# Designing a nanobody against the Smg homolog

A tryptophan sits on a helix of the Smg homolog from Gammaproteobacteria, among a mix of greasy and acidic side chains. Our binder for this site is a 122-residue nanobody.

Target sequence: MYTVEEYRKIDTAGQGFLMFLEQINVLDATTREMVIDRVMDLDAASISLEDLKWVVLMVLFNVPGKETAYAQMEDLIFDEVDGPLH

Starting nanobody: QVQLVESGGGSVQAGGSLRLSCAASGSIYSIDAMGWYRQAPGKQRELVAAIRSNGLAFYADFVKGRFTISRDNAKNTVYLQMNSLKPEDTAVYYCKARISDPDSGGTYTSYWGQGTQVTVSS

The predicted pose of the binder on its target:
Amino acid sequence: MYTVEEYRKIDTAGQGFLMFLEQINVLDATTREMVIDRVMDLDAASISLEDLKWVVLMVLFNVPGKETAYAQMEDLIFDEVDGPLH
Amino acid sequence: QVQLVESGGGSVQAGGSLRLSCAASGSIYSIDAMGWYRQAPGKQRELVAAIRSNGLAFYADFVKGRFTISRDNAKNTVYLQMNSLKPEDTAVYYCKARISDPDSGGTYTSYWGQGTQVTVSS
Repeated sequence: MYTVEEYRKIDTAGQGFLMFLEQINVLDATTREMVIDRVMDLDAASISLEDLKWVVLMVLFNVPGKETAYAQMEDLIFDEVDGPLH
Repeated sequence: QVQLVESGGGSVQAGGSLRLSCAASGSIYSIDAMGWYRQAPGKQRELVAAIRSNGLAFYADFVKGRFTISRDNAKNTVYLQMNSLKPEDTAVYYCKARISDPDSGGTYTSYWGQGTQVTVSS
């Protein structure tokens, strides 16, 4: 499913994260491929999980009809803190 | 306490340019990302652009290369250069940053500015 170059740029944690997002219907096959394309266009040898979250967010925002998935992504990843209650 | 202070908003004719600035101040351990959202009357707040601490920049498709986000790491400041402005760019523009600070217990949390009005007349 992933090319050798894609495996090199998106580490195991990132690949698992994309798989999770697809399992919960935040991503579908089309938007997953758009995320991978955006990652491969970045001028970096590899990206962190935090960088990948931003790519996902931007892809979902830029696709008409994905407003619900975008909101789910923001809720799941950017403002959720599993640690201390503050 | 962390504060975000925006500046650079105002009124401009279509085709014109504005440069927004947002400076983070207060006790800051680190900044993960800074960026800009906008909200037009009757619409939901939407992401415009963001830049990570590592320099990676992300843009909404509707800007189509008209806007450029940049940062000054020494000043904890992000800039949004807005060129070729259109009436549909009229909105309140909000700075958002993910910041680790003492009040958050060292975890990243989101901070918002108060917003700055951008008005583009035809």

All structures and binding outcomes here are computed, and none has been measured. Numbering runs sequentially along each chain, without an antibody scheme. The tryptophan is target W54, and changes are always in the binder, each variant built on the current lead.

## The CDR2 and CDR3 loops

The starting nanobody has no reliable pose, so its contacts are unknown. The first variant changes A to E at position 50 and L to D at position 56 in CDR2, plus S to Y at position 104 in CDR3. It ranks worse and still finds no clear pose. Adding acids may suit an acidic site poorly.

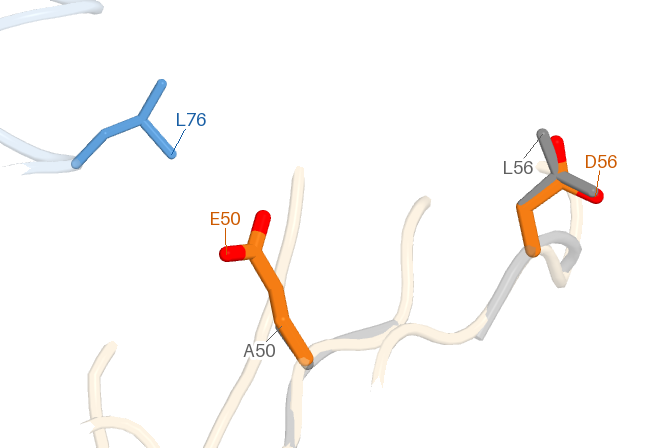
Changes at 50 and 56 near target L76, with the binders overlaid, old side chains gray, new ones orange and target residues blue. These views use one predicted model apiece and draw its polar contacts as dashes; a bond that most other predictions lack is treated as absent in the text.

Next comes R to K at position 98 in CDR3, also without known contacts. The modelled interaction gets stronger, making this the current lead. A pose emerges in which binder K98 forms a salt bridge with target E50, rests against I77 and hydrogen-bonds to its backbone. Both side chains are positive, so lysine's slimmer tip may simply fit better.

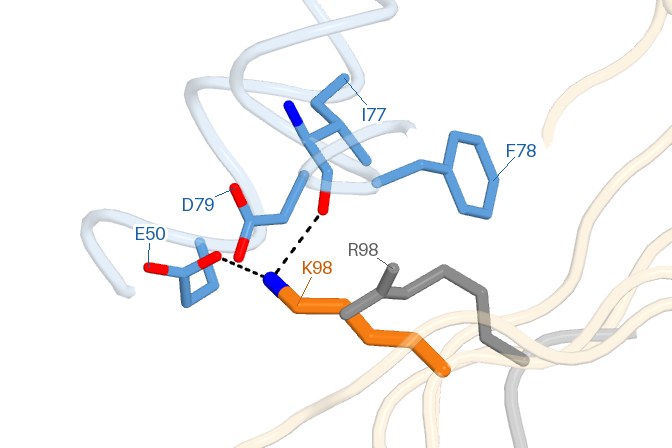
R to K at 98, with target E50, I77, F78 and D79.

## The patch around target W54

Binder L56 now touches target D51, while binder F58 lies across target W54, V55 and M58. Changing L to I at position 56 and F to I at position 58 is predicted to diminish binding. The pose becomes uncertain, and either change could be responsible.

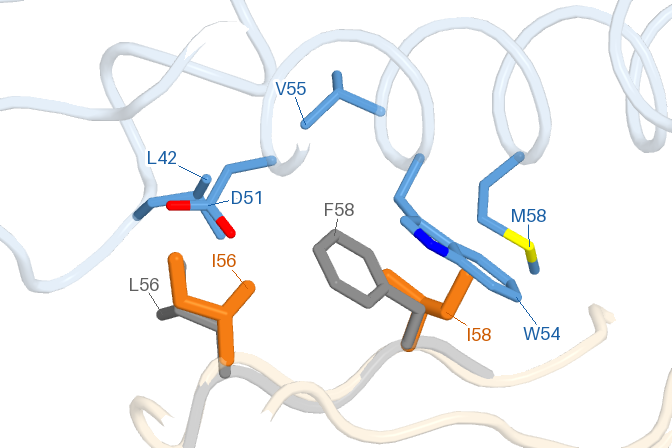
Isoleucines at 56 and 58, overlaid by target L42, D51, W54, V55 and M58.

Another variant pairs F to I at position 58 with A to S at position 33, where the CDR1 alanine touches target W54. This ranks worse too, again without a dependable pose. Less nonpolar cover for the tryptophan is a possible cause.

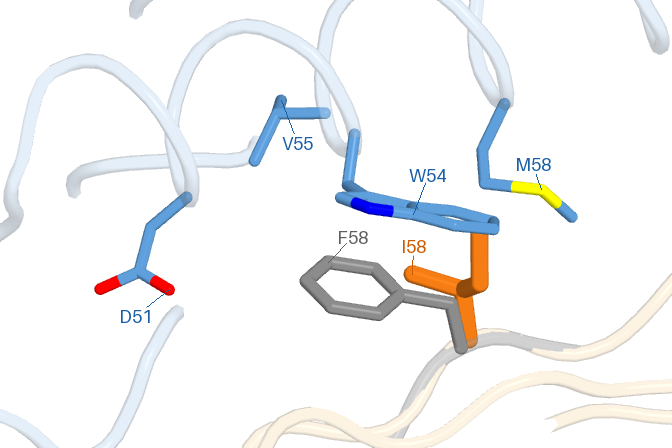
F to I at 58, overlaid by target D51, W54, V55 and M58.

F to I at position 58 is then combined with A to V at position 50, another alanine against target W54. The pair is predicted to boost binding and is carried forward. Both residues keep their partners, and binder Y59 gains a backbone hydrogen bond to target R38, though binder A60 and F62 leave target F61. The larger valine may make up for the smaller isoleucine, but neither is tested alone.

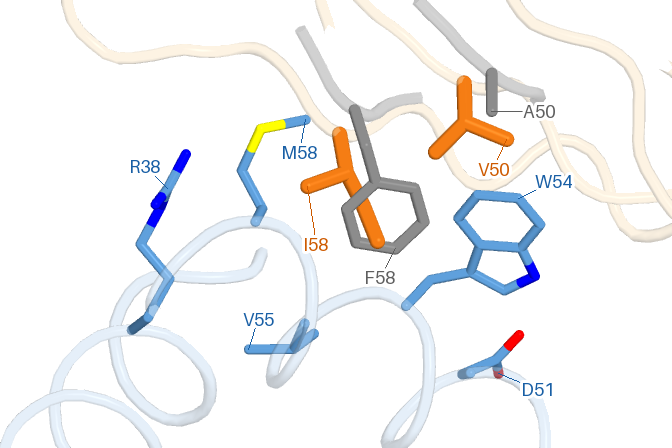
Changes at 50 and 58, with target R38, D51, W54, V55 and M58.

## Target E74, F78 and the neighboring patch

Three changes arrive together: K to Q at position 96, Y to K at position 108 and S to K at position 110. Binder K96 and S110 touch target F78, while Y108 has no lasting contact. The variant ranks better and becomes the current lead. Binder K110 pairs with target E74 and leans on F78, Q96 only grazes the surface, and K108 stays free. Binder R52 also gains a hydrogen bond to the backbone of target E50, so the benefit may be shared.

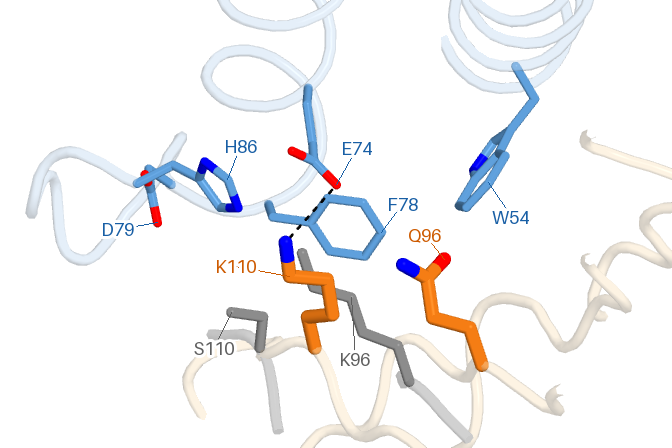
Changes at 96 and 110, with target W54, E74, F78, D79 and H86.

Binder L56 now contacts target L42 and D51, and I58 covers the W54 patch. With L to A at position 56 and I to Q at position 58, the modelled interaction gets much weaker. No convincing pose remains, plausibly because both changes remove hydrophobic bulk.

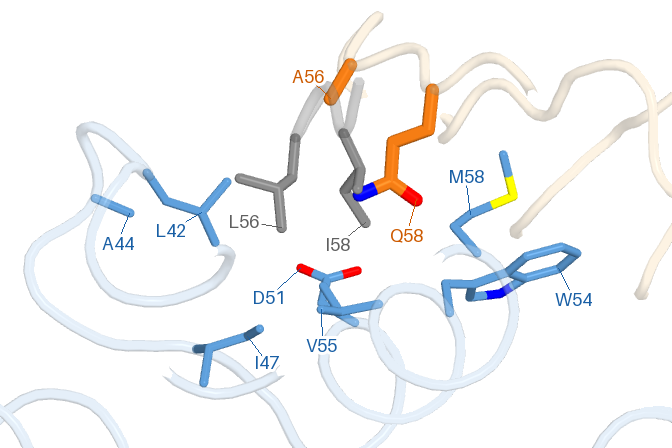
Changes at 56 and 58, with target L42, D51, W54, V55 and M58.

The next variant changes A to W at position 33, against target W54, and K to L at position 110, the partner of target E74 and F78. It ranks worse. Both ring contacts survive, but the salt bridge goes, as does binder K98's bond to target I77. The lost charge or the added bulk could be the cost.

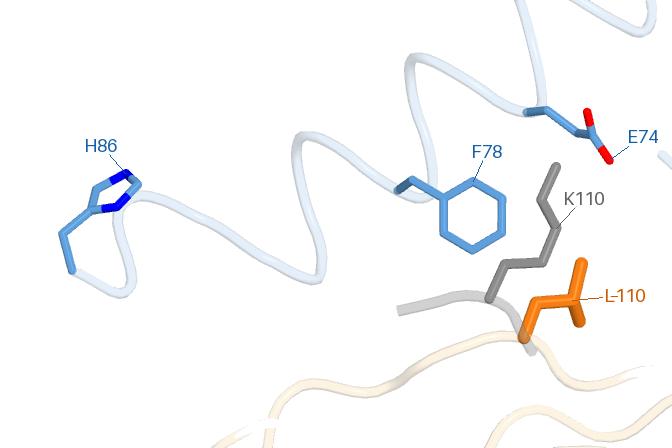
K to L at 110, with target E74, F78 and H86.

A to P at position 57 and Q to S at position 96 replace light contacts, the first with target L42 and the second with W54, E74 and F78. Predicted binding is about unchanged, and the current lead stays. The proline still grazes target L42 and the serine loses touch, suggesting both positions are peripheral here.

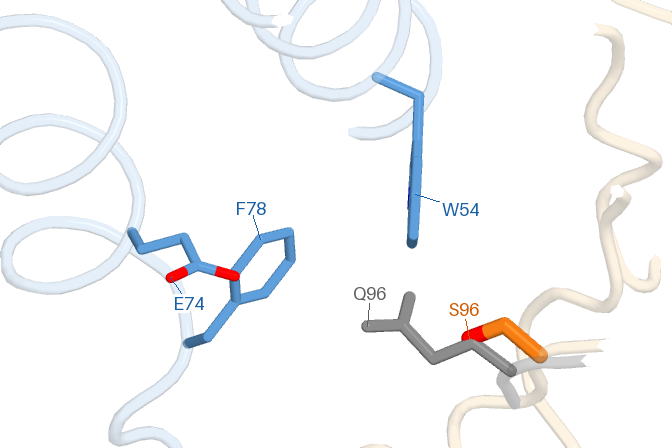
Q to S at 96, with target W54, E74 and F78.

## CDR2 against target D51, W54 and M58

A to S at position 33 and I to F at position 58 both alter residues resting on target W54. The variant ranks far worse. The serine hardly reaches the tryptophan, and although the phenylalanine adds target L42, the pose shifts and binder Y37 and L47 leave target F61. The ring may be too large alongside binder V50.

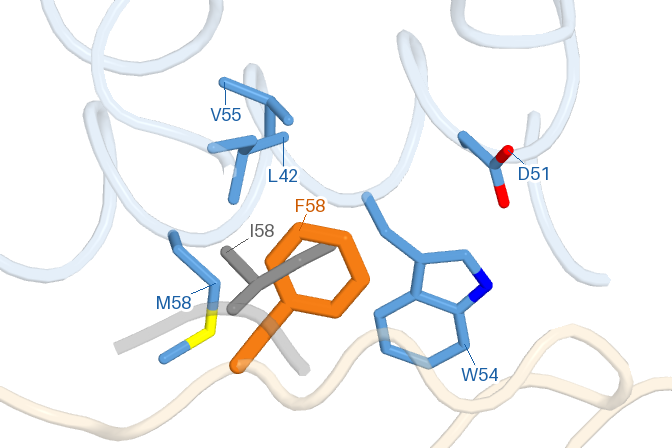
I to F at 58, with target L42, D51, W54, V55 and M58.

On its own, I to D at position 58 replaces the side chain covering target W54, V55 and M58. This is predicted to diminish binding sharply. The pose is lost, probably because burying a charge against nonpolar groups near target D51 is costly.

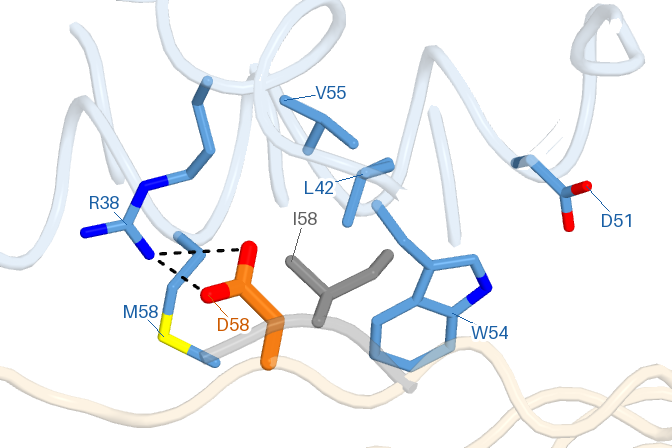
I to D at 58, with target D51, W54, V55 and M58.

Next are N to Y at position 54, I to V at position 58 and Y to E at position 59. Binder N54 hydrogen-bonds to target D51, I58 covers its patch, and Y59 brushes target R38 and M58. The modelled interaction gets far weaker. Binder E59 makes a backbone bond to target R38, but the new tyrosine finds no stable partner and the valine reaches only target M58. Those losses likely outweigh the gain.

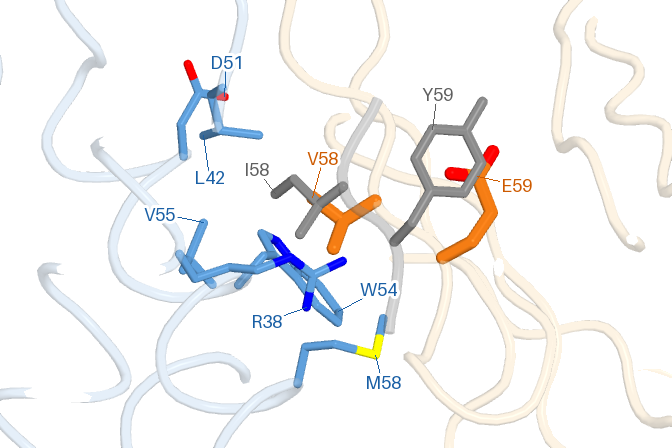
Changes at 58 and 59, with target R38, W54, V55 and M58.

I to F at position 58, on the W54 patch, now accompanies Q to K at position 96, which skims target E74 and F78. The result ranks much worse. The lysine gains a salt bridge to target E74 and the ring touches more residues, yet binder Y37 leaves target F61 and L56 leaves target L42. Again, the ring may be displacing its neighbors.

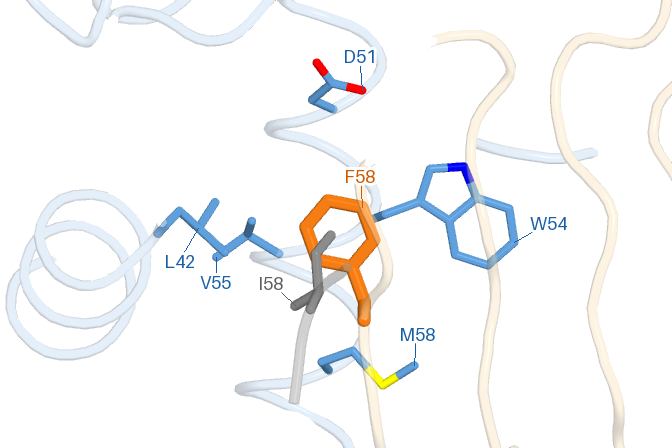
I to F at 58, with target L42, D51, W54, V55 and M58.

Another variant combines N to Y at position 54, L to M at position 56 and Q to M at position 96. The first two old residues contact target D51, and the third lies lightly near F78. A large drop in binding is predicted. Both methionines gain packing, but the tyrosine loses the hydrogen bond to target D51, and binder Y37 and L47 leave target F61. A short polar residue seems to suit binder position 54 better.

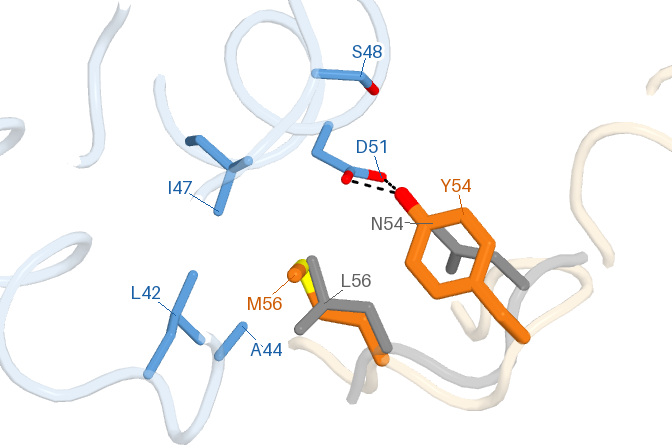
Changes at 54 and 56, with target L42, I47, S48 and D51.

R to Y at position 52 replaces an arginine that pairs with target D51, bonds to the E50 backbone and lies against E50 and W54. The modelled interaction gets much weaker. This single change erases the pose, presumably because tyrosine cannot supply the positive charge this acidic edge favors.

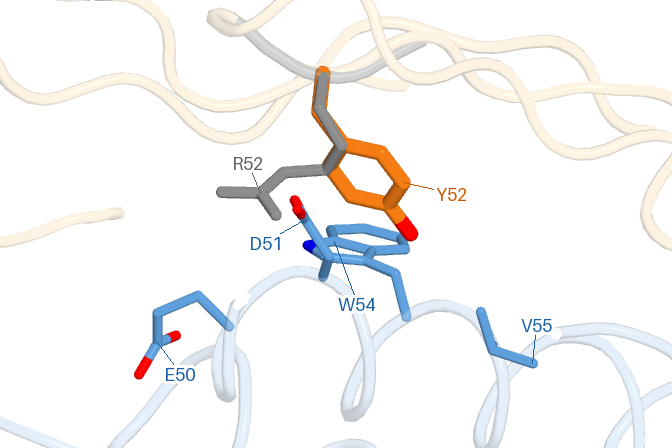
R to Y at 52, overlaid by target E50, D51, W54 and V55.

## The flanks at target L42 and F78

L to I at position 56, against target L42 and D51, comes with K to S at position 110, against target E74 and F78. The variant ranks about the same and is not kept. The isoleucine retains only target D51 and the serine just brushes F78, so the salt bridge from position 110 looks dispensable.

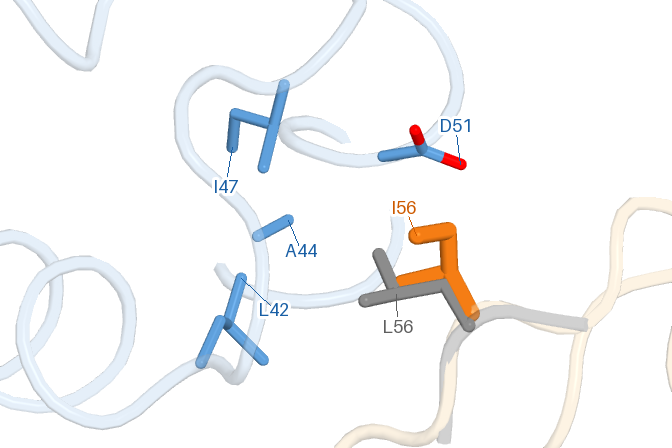
L to I at 56, with target L42, A44, I47 and D51.

K to Y at position 108 replaces a residue without steady contacts, and K to T at position 110 replaces the partner of target E74 and F78. Together they are predicted to boost binding, and both are kept. Binder Y108 settles on target F78, T110 grazes E74, and binder D32 gains a hydrogen bond to target W54. Binder K98 loses its bond to target I77 and now pairs with E74, which may free the tyrosine and threonine from any need for charge.

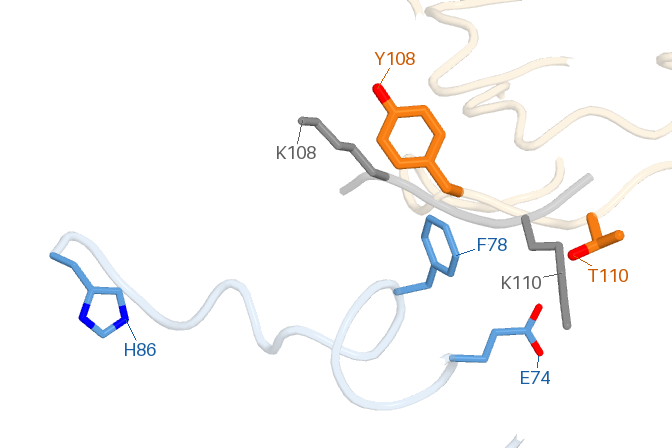
Changes at 108 and 110, with target E74, F78 and H86.

## The whole interface

That variant is the best overall, ranking far better than the start, with a moderately confident predicted interface. It carries V50, I58, Q96, K98 and T110, with position 108 back to tyrosine.

Final nanobody: QVQLVESGGGSVQAGGSLRLSCAASGSIYSIDAMGWYRQAPGKQRELVAVIRSNGLAIYADFVKGRFTISRDNAKNTVYLQMNSLKPEDTAVYYCQAKISDPDSGGTYTTYWGQGTQVTVSS

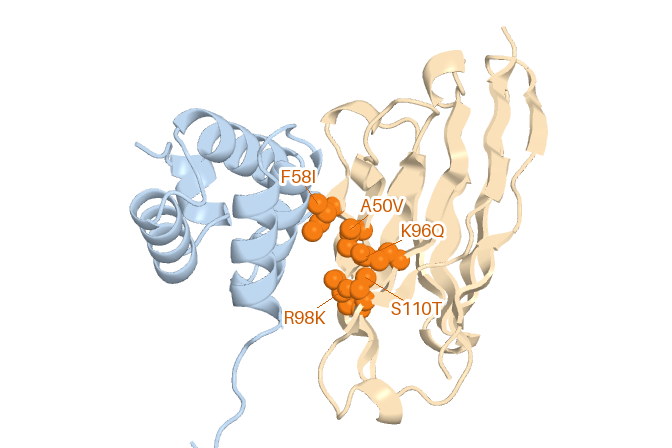
The final complex, with the target pale blue, the binder pale orange and side chains that differ from the start as orange spheres.

The predictions favor nonpolar cover for target W54, V55 and M58, supplied by binder A33, V50 and I58, with L56 reaching target L42. Target D51 is best met by binder R52 and a short hydrogen-bonding N54. Binder K98 supplies a positive charge for target E74, and aromatic Y108 covers F78. Framework residues Y37, R45 and L47 rest on target F61.

The models argue against an acid at binder position 58 or a tyrosine at 52. Variants with phenylalanine at 58 alongside V50, tyrosine at 54 or serine at 33 also rank worse, though always with other changes present. Extra contacts alone do not guarantee stronger predicted binding, particularly when neighboring ones are lost.